A binder for this site has to cover a broad greasy surface without leaving its polar and charged groups unanswered. The strands present Phe59, Met63, Leu74, Leu76 and Phe171, but Ser44 and Asn61 sit among them, Glu85 and Lys96 add opposite charges, and the loop around Ser100 and His103 offers more hydrogen-bonding groups. The target is ependymin from Cypriniformes, a protein best known from fish brain; the sequence shown may be one domain of it. Structures and outcomes alike are computed, by a model that judges predicted interfaces, and none is measured.

Target sequence: MRSFILIFISGLSCCISAQPRPCESPTLYVGSVSMTAADGIITSAASYSYDAHAQQIRFRNYMNVFNESITMDLLLLFQQGVMYEIDYSRLSCQKKVLESSFHPTRVPADAVFMGQVILGTMSVPGLGLLTNSWVGEIPEIQTQYMLTFTEFTCLPVSAMVFTPQTGWITFSFYNHLLGVQNPQDFVPPFFCPTAAPEEHLPKTNFLKAMRLSR

The binder is a 71-residue minibinder. In its starting form, helix 1 lies over the greasy strands, helix 2 reaches Ile138, Thr143 and Phe171, and helices 3 and 4 meet Ile42, Val65 and Phe66. This is the first reference, and each design below is compared with the reference of the moment.

Starting binder: RRDWDSFFDDDDDDLDSVLRTLVKLQILFLADPEEFFRQLDRFANRGRSPALRALFAGNIEEFIRELRRNR

Predicted complex (target, then binder):
Amino acid sequence: MRSFILIFISGLSCCISAQPRPCESPTLYVGSVSMTAADGIITSAASYSYDAHAQQIRFRNYMNVFNESITMDLLLLFQQGVMYEIDYSRLSCQKKVLESSFHPTRVPADAVFMGQVILGTMSVPGLGLLTNSWVGEIPEIQTQYMLTFTEFTCLPVSAMVFTPQTGWITFSFYNHLLGVQNPQDFVPPFFCPTAAPEEHLPKTNFLKAMRLSR
Amino acid sequence: RRDWDSFFDDDDDDLDSVLRTLVKLQILFLADPEEFFRQLDRFANRGRSPALRALFAGNIEEFIRELRRNR
Repeated sequence: MRSFILIFISGLSCCISAQPRPCESPTLYVGSVSMTAADGIITSAASYSYDAHAQQIRFRNYMNVFNESITMDLLLLFQQGVMYEIDYSRLSCQKKVLESSFHPTRVPADAVFMGQVILGTMSVPGLGLLTNSWVGEIPEIQTQYMLTFTEFTCLPVSAMVFTPQTGWITFSFYNHLLGVQNPQDFVPPFFCPTAAPEEHLPKTNFLKAMRLSR
Repeated sequence: RRDWDSFFDDDDDDLDSVLRTLVKLQILFLADPEEFFRQLDRFANRGRSPALRALFAGNIEEFIRELRRNR
């Protein structure tokens, strides 16, 4: 009697432990992301192109804080060690040093599987999107997080980050397409500098530096 | 560990600098998620921008006060 119960419990634990494992995002895709922070005072929406093989990101953002907003267009080329801050409306571009390392987007290896859910409807095959949710902590900085990624492609769907100092920061990811349809996303515009990047350029002098007289 | 601090140019504490810093912080979630958490902690606790610290803390009166000092 006891031996059968122990075997059954061991068998059940084995089946339960066959859950999804932390995964890494696709190497090459485009998507969109929205962010909300500071109880909705900070909001943003962006579109991006992501390439973990060539270690490059194009990021086009609209950020709002209260009644003030900014648009930014950023090209990060980690292998080349440069980034570009692009402004098509002014035909201006600032080339900066990018000494930082690239690490692909992923579910952290030590994240705890929380559950599997379907976005949309389960009533018709193909109308639902199977997702996995993960939770984790970083005690050293009093941080807790919850991440949701798609099961079969490991694309981000949502992220919620809490710290006592910031409160909740929430990301929503959507409009994914695998691959990058416009290879020009990773090419600096023609008006961008071709010389060595500027390491220190005061922001108040950015346009002045780009408008040097003959 | 590379120096992500130089990715952020947060010496100024005006609204434009705050907005630029927030945009760059978002990119970090895609480009280096572990570093995103470290930089979030830095900006909230040890960053050079009093306005950004106040904003993250939800202290809106202090945030507005800090922006007025730099205008």

The first design combines p.Val23Thr in helix 1 with p.Ile64Met in helix 4. The pair is expected to make no real difference, so the reference stays. Val23 packs against target Phe59, Asn61, Met63 and Met72; Thr23 gives up Met63 but gains a hydrogen bond to Asn61, which may balance the loss. Met64 has only slight contact with Phe66, where Ile64 packs firmly.

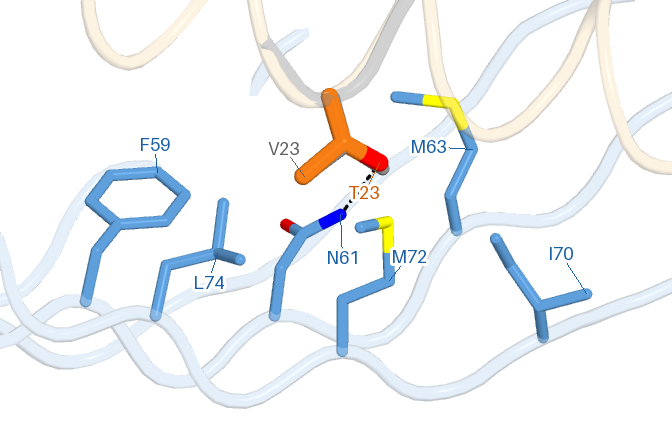
Close-up of p.Val23Thr, with the old side chain gray, the new one orange, and target residues including Phe59, Asn61, Met63 and Met72 blue. In every panel, a dashed line is a polar contact in that particular model; some don't hold up in repeat predictions, and the text doesn't count them.

The next design carries p.Phe7Leu in a loop and p.Leu22Tyr in helix 1. Together they are expected to hurt badly, and neither is kept. Phe7 fills a patch of Leu76, Met83 and Leu98, while Leu22 sits on Ile42 and Met63. The model cannot place either new side chain with confidence. Tyr is bulkier and more polar than Leu, which may suit position 22 poorly, but the two effects cannot be separated.

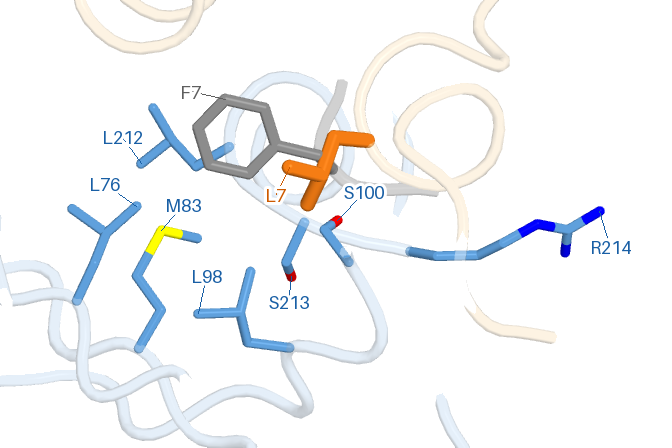
Close-up of p.Phe7Leu, with target residues including Leu76, Met83 and Leu98.

Now p.Leu19Met in helix 1 is paired with p.Phe36His in helix 2. The expected effect is neutral, and the reference is unchanged. Met19 keeps Val65, Ser69 and Ile70 and adds Met63, Asn64 and Glu68. His36 loses most of Phe36's contact with Phe171. The wider reach of Met19 perhaps offsets that loss.

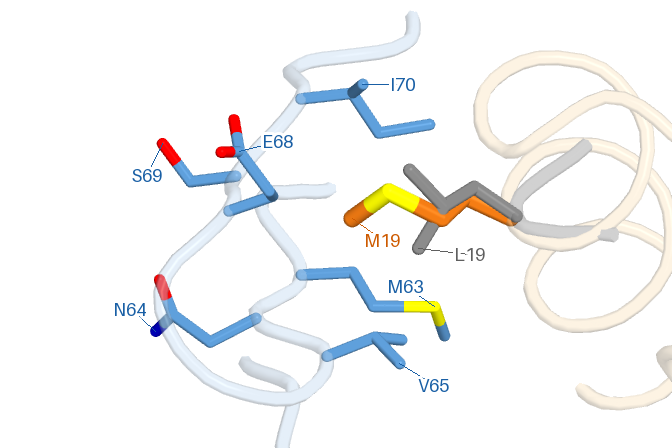
Close-up of p.Leu19Met, with target residues including Met63, Val65, Glu68 and Ile70.

Another design joins p.Asp32Phe, in the loop after helix 1, to p.Leu55Met in helix 3. It is expected neither to help nor to hurt, so nothing carries forward. Phe32 still packs on His103 but lacks Asp32's hydrogen bond to it. Met55 holds Ile42 and loses Val65. Met is still nonpolar, which probably softens the change at position 55.

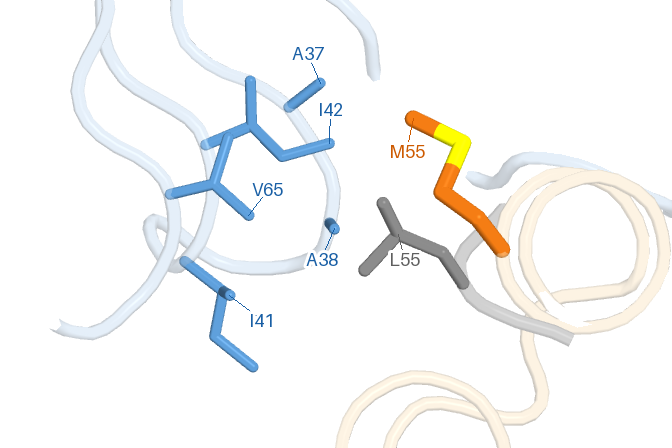
Close-up of p.Leu55Met, with target residues including Ile42 and Val65.

Position 23 returns with p.Val23Glu, alongside p.Phe37Leu in helix 2. This design is expected to hurt, and the reference stands. Glu23 forms a hydrogen bond to the backbone of Met72 and touches Ile70, yet loses Phe59 and Asn61. Leu37 keeps Thr143 and gains Ile141, but drops Ile138, Tyr145 and Val161. A likely cost is the negative charge placed among greasy residues, though the smaller side chain at 37 may contribute.

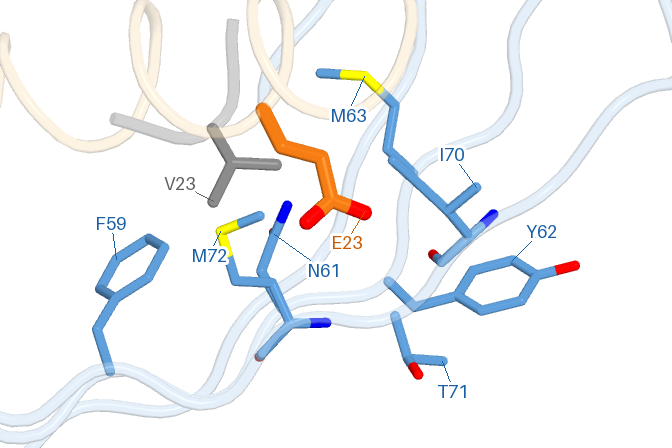
Close-up of p.Val23Glu, with target residues including Phe59, Asn61, Met63 and Met72.

A design with p.Ile27Val in helix 1 and p.Ala57Gly in helix 3 follows. It is expected to help, and both replacements enter the reference. Val27 keeps Phe59 and Leu74 but loses Leu76; Gly57 loses the backbone-to-backbone hydrogen bond that Ala57 makes with Gln165. Elsewhere, Leu22 gains Val65 and Phe37 gains Ile141, while Leu30 and Asp32 each lose a hydrogen bond. These contacts do not clearly explain the gain.

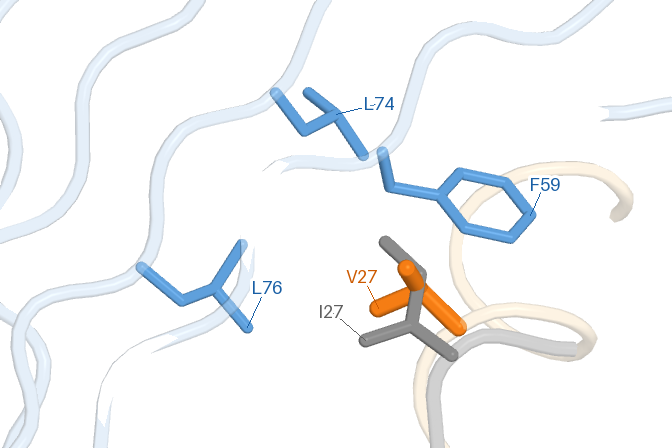
Close-up of p.Ile27Val, with target residues Phe59, Leu74 and Leu76.

On helix 4, p.Phe63Met and p.Arg68Phe are made together. The pair is expected to hurt badly and is dropped. Phe63 packs on Val65, whereas Met63 moves to Phe66. Arg68 lies on Phe66, whereas Phe68 lies against Glu68 of the target. An uncharged ring is perhaps a poor partner for that acidic residue, but the share of each replacement is unknown.

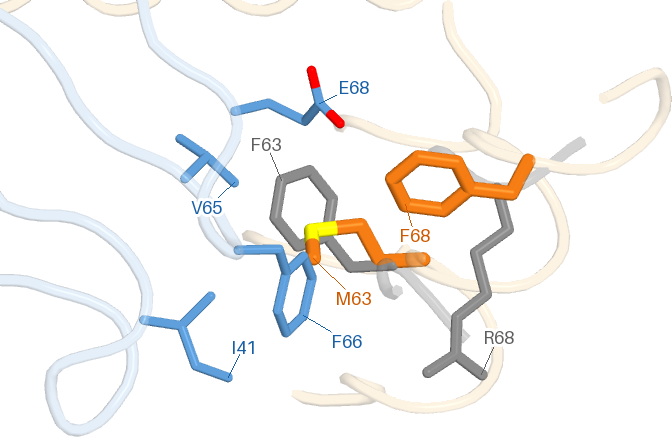
Close-up of p.Phe63Met and p.Arg68Phe, with target residues Ile41, Val65, Phe66 and Glu68.

Three replacements come next: p.Asp9Ser in a loop, p.Leu22Met in helix 1 and p.Ile64Arg in helix 4. As a set they are expected to hurt, and the reference remains. Asp9 has a hydrogen bond to His200, despite sitting near the like-charged Glu85; Ser9 has no lasting contact. Met22 loses Val65 but keeps Ile42 and Met63, and Arg64 has little hold on Phe66. Weaker contact at all three positions may add up.

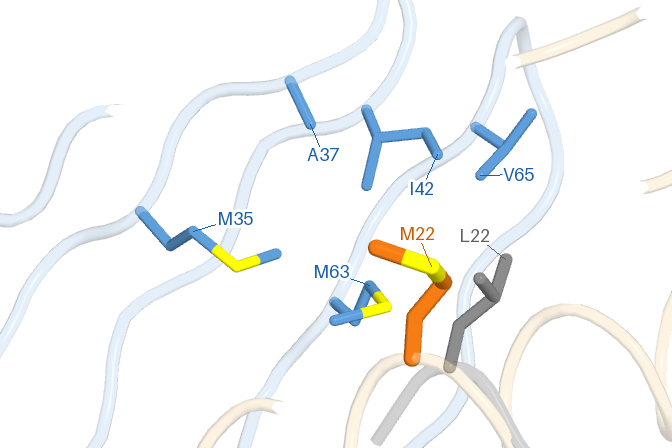
Close-up of p.Leu22Met, with target residues including Ile42, Met63 and Val65.

The design after that brings p.Leu40Met in helix 2 and p.Leu67Phe in helix 4. No meaningful change is expected, and the reference is kept. Met40 trades a faint touch on Ile169 for packing on Gln165, and Phe67 gains firm contact with Val65, Phe66 and Glu68. Meanwhile Phe37 loses Ile138 and Val161, which may cancel the added contact.

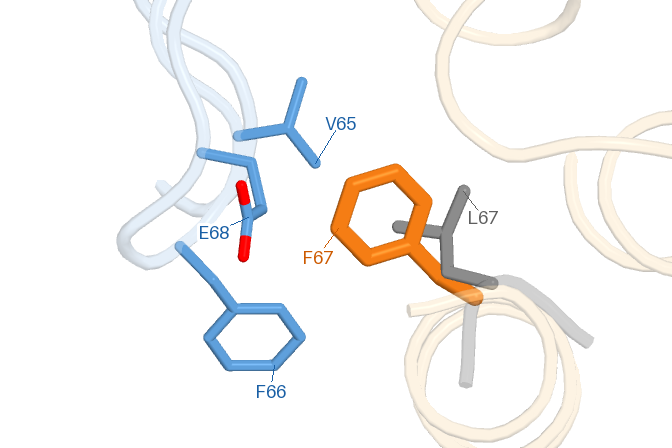
Close-up of p.Leu67Phe, with target residues Val65, Phe66 and Glu68.

Two Gln replacements, p.Trp4Gln in a loop and p.Phe56Gln in helix 3, form another design. They are expected to hurt badly, and neither is adopted. Trp4 covers Phe78 and Ser100, while Gln4 only grazes Glu99. Gln56 swaps Thr166 for Gln165, with a backbone-to-backbone hydrogen bond there. Losing a large aromatic side chain beside Phe78 is a plausible cause, but the whole binder also shifts, which blurs the comparison.

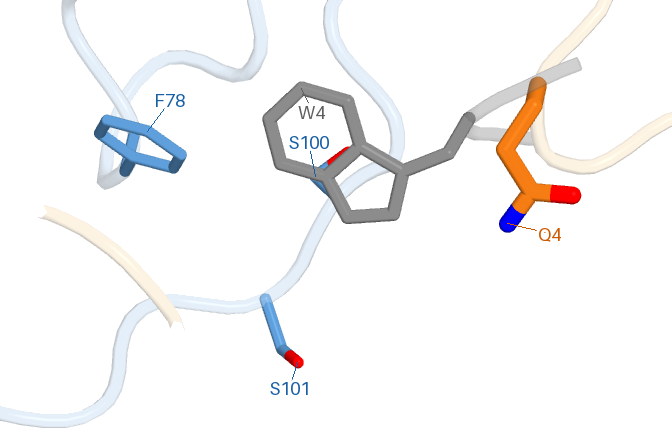
Close-up of p.Trp4Gln, with target residues Phe78, Ser100 and Ser101.

Helix 1 takes p.Lys24Asn and p.Gln26Arg, and helix 2 takes p.Asn45Leu. The combination is expected to hurt badly, leaving the reference as it is. Lys24 forms a salt bridge with Glu85, although Lys96 is near. Gln26 packs on Met35 and Phe59 and hydrogen-bonds to Ser44 and Asn61; Asn45 contributes little. The model places none of the new side chains confidently. Neutral Asn cannot replace the salt bridge, which may be part of the damage.

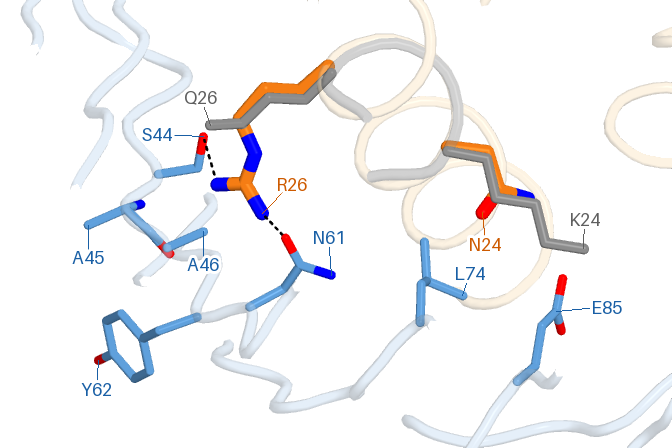
Close-up of p.Lys24Asn and p.Gln26Arg, with target residues including Ser44, Asn61 and Glu85.

In the following design, p.Phe37Pro in helix 2 accompanies p.Phe56Leu in helix 3. The two are expected to help and become part of the reference. Locally, contact shrinks: Pro37 retains Ile138 but not Ile141, Thr143 or Val161, and Leu56 only brushes Gln165 and Thr166. Elsewhere, the backbones of Asp3 and Leu30 hydrogen-bond to Ser100 and Thr105, and Asp32 regains its bond to His103. Those polar links may account for some of the gain.

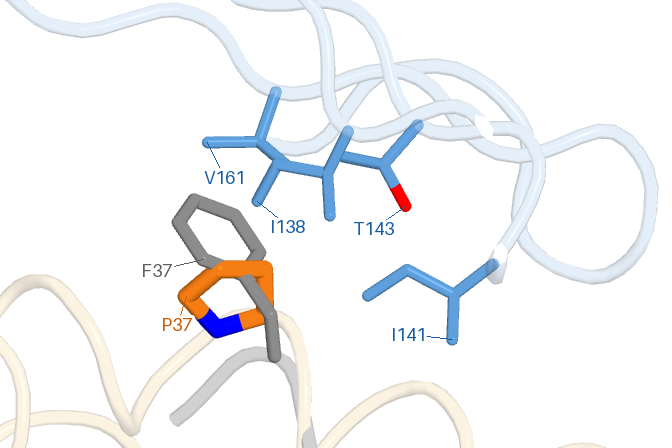
Close-up of p.Phe37Pro, with target residues Ile138, Ile141, Thr143 and Val161.

Next, p.Gly57Ala restores the starting residue in helix 3 while p.Ile60Glu alters helix 4. The result is expected to be about level, so the reference holds. Ala57 and Gly57 both touch Gln165 only lightly. Glu60 stays on Phe66 but leaves Ile41. A charge seems tolerable at position 60, at least in this pairing.

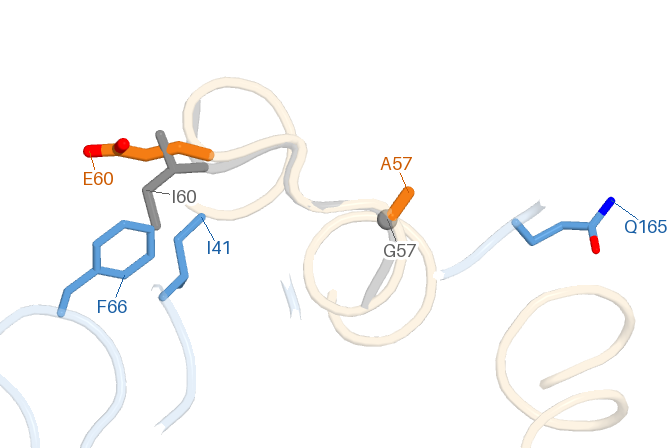
Close-up of p.Gly57Ala and p.Ile60Glu, with target residues Ile41, Phe66 and Gln165.

A further design unites p.Leu40Ile in helix 2 with p.Leu55Glu in helix 3. It is expected to hurt badly and is set aside. Ile40 keeps Ile169 but loses Thr166. Glu55 has no stable contact, whereas Leu55 packs on Ile42 and Val65. A charged side chain is probably a poor substitute there, though the binder's position shifts too.

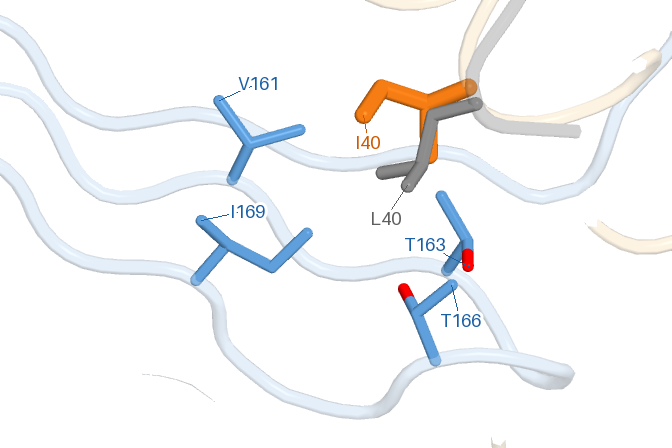
Close-up of p.Leu40Ile, with target residues Val161, Thr163, Thr166 and Ile169.

Helix 2 then receives p.Pro33Ile, p.Arg38Tyr and p.Phe43Leu at once. The trio is expected to help, and all three join the reference. Ile33 leaves Pro104 and Thr105 for Leu147. Arg38 has a salt bridge with Glu140; Tyr38 replaces it with a hydrogen bond and also packs on Ile138 and Ile141. Position 43 has no lasting target contact in either form. Tyr's mix of aromatic and polar character may suit this mixed patch, but its effect is not isolated.

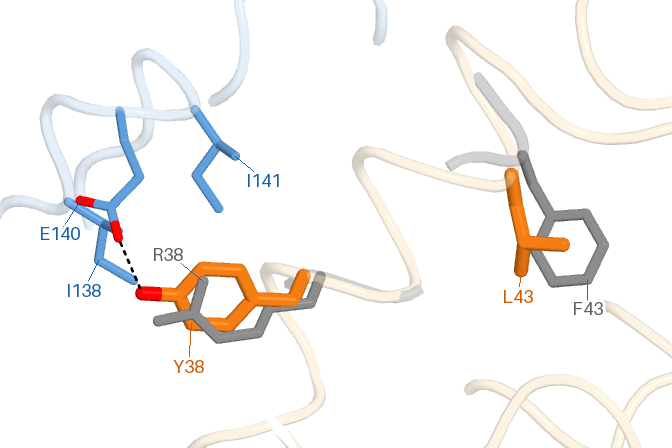
Close-up of p.Arg38Tyr and p.Phe43Leu, with target residues Ile138, Glu140 and Ile141.

Another trio has p.Leu15Gly and p.Leu22Val in helix 1 and p.Asp32Thr in the loop beyond. It is expected to hurt badly, and the reference does not change. Gly15 loses contact with Glu68, Val22 keeps Ile42 but not Met63, and Thr32 still packs on His103. Asp3 gains hydrogen bonds to Ser101, while Arg2 loses His103. The smaller side chains at 15 and 22 probably cover less of the target.

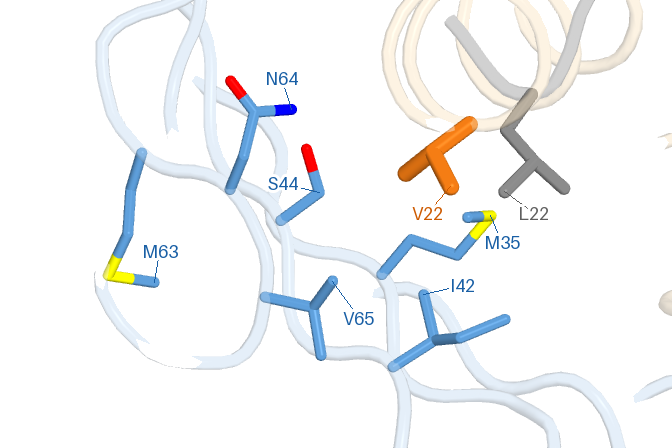
Close-up of p.Leu22Val, with target residues including Ile42, Met63 and Val65.

The best design overall is therefore the one that adds p.Pro33Ile, p.Arg38Tyr and p.Phe43Leu to p.Ile27Val, p.Phe37Pro, p.Phe56Leu and p.Ala57Gly. Its predicted improvement over the starting binder is large, and the model is confident of its interface.

Final binder: RRDWDSFFDDDDDDLDSVLRTLVKLQVLFLADIEEFPYQLDRLANRGRSPALRALLGGNIEEFIRELRRNR

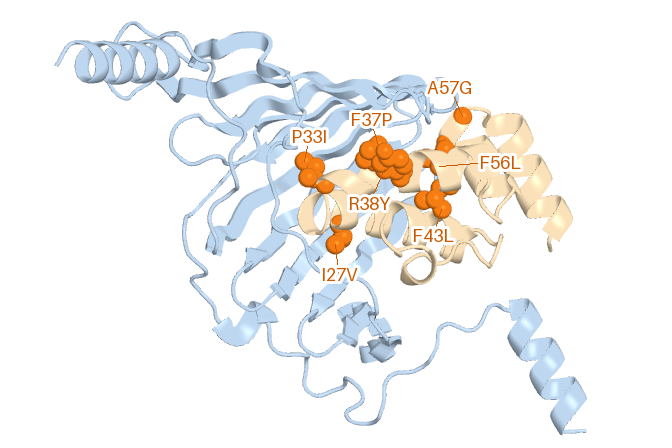
The whole final complex, with the target pale blue, the binder pale orange, and side chains that differ from the start as orange spheres.

What this target wants, as far as the predictions favor anything, is a greasy helix 1 with a few well-matched polar groups. Leu22 faces Ile42 and Met63, and Tyr, Met and Val there all appear in designs expected to hurt, though always with other replacements. Position 23 accepts Val or Thr, while Glu is best avoided. Val27 serves well against Phe59, Leu74 and Leu76. Lys24 pairs with Glu85 and Gln26 with Ser44 and Asn61; both are worth keeping, although they are only tested together.

In the loop before helix 1, large aromatics look valuable: Trp4 at Phe78 and Phe7 at Leu76, Met83 and Leu98. Position 55 favors a nonpolar side chain, with Met tolerated and Glu suspect. In helix 2, Tyr38 answers both the greasy and the polar sides of the patch around Glu140, and Pro37 is acceptable despite touching less. Contact counts alone are thus a poor guide. Most replacements are tested in company, so these preferences remain provisional, and whether any of these designs truly binds is unknown.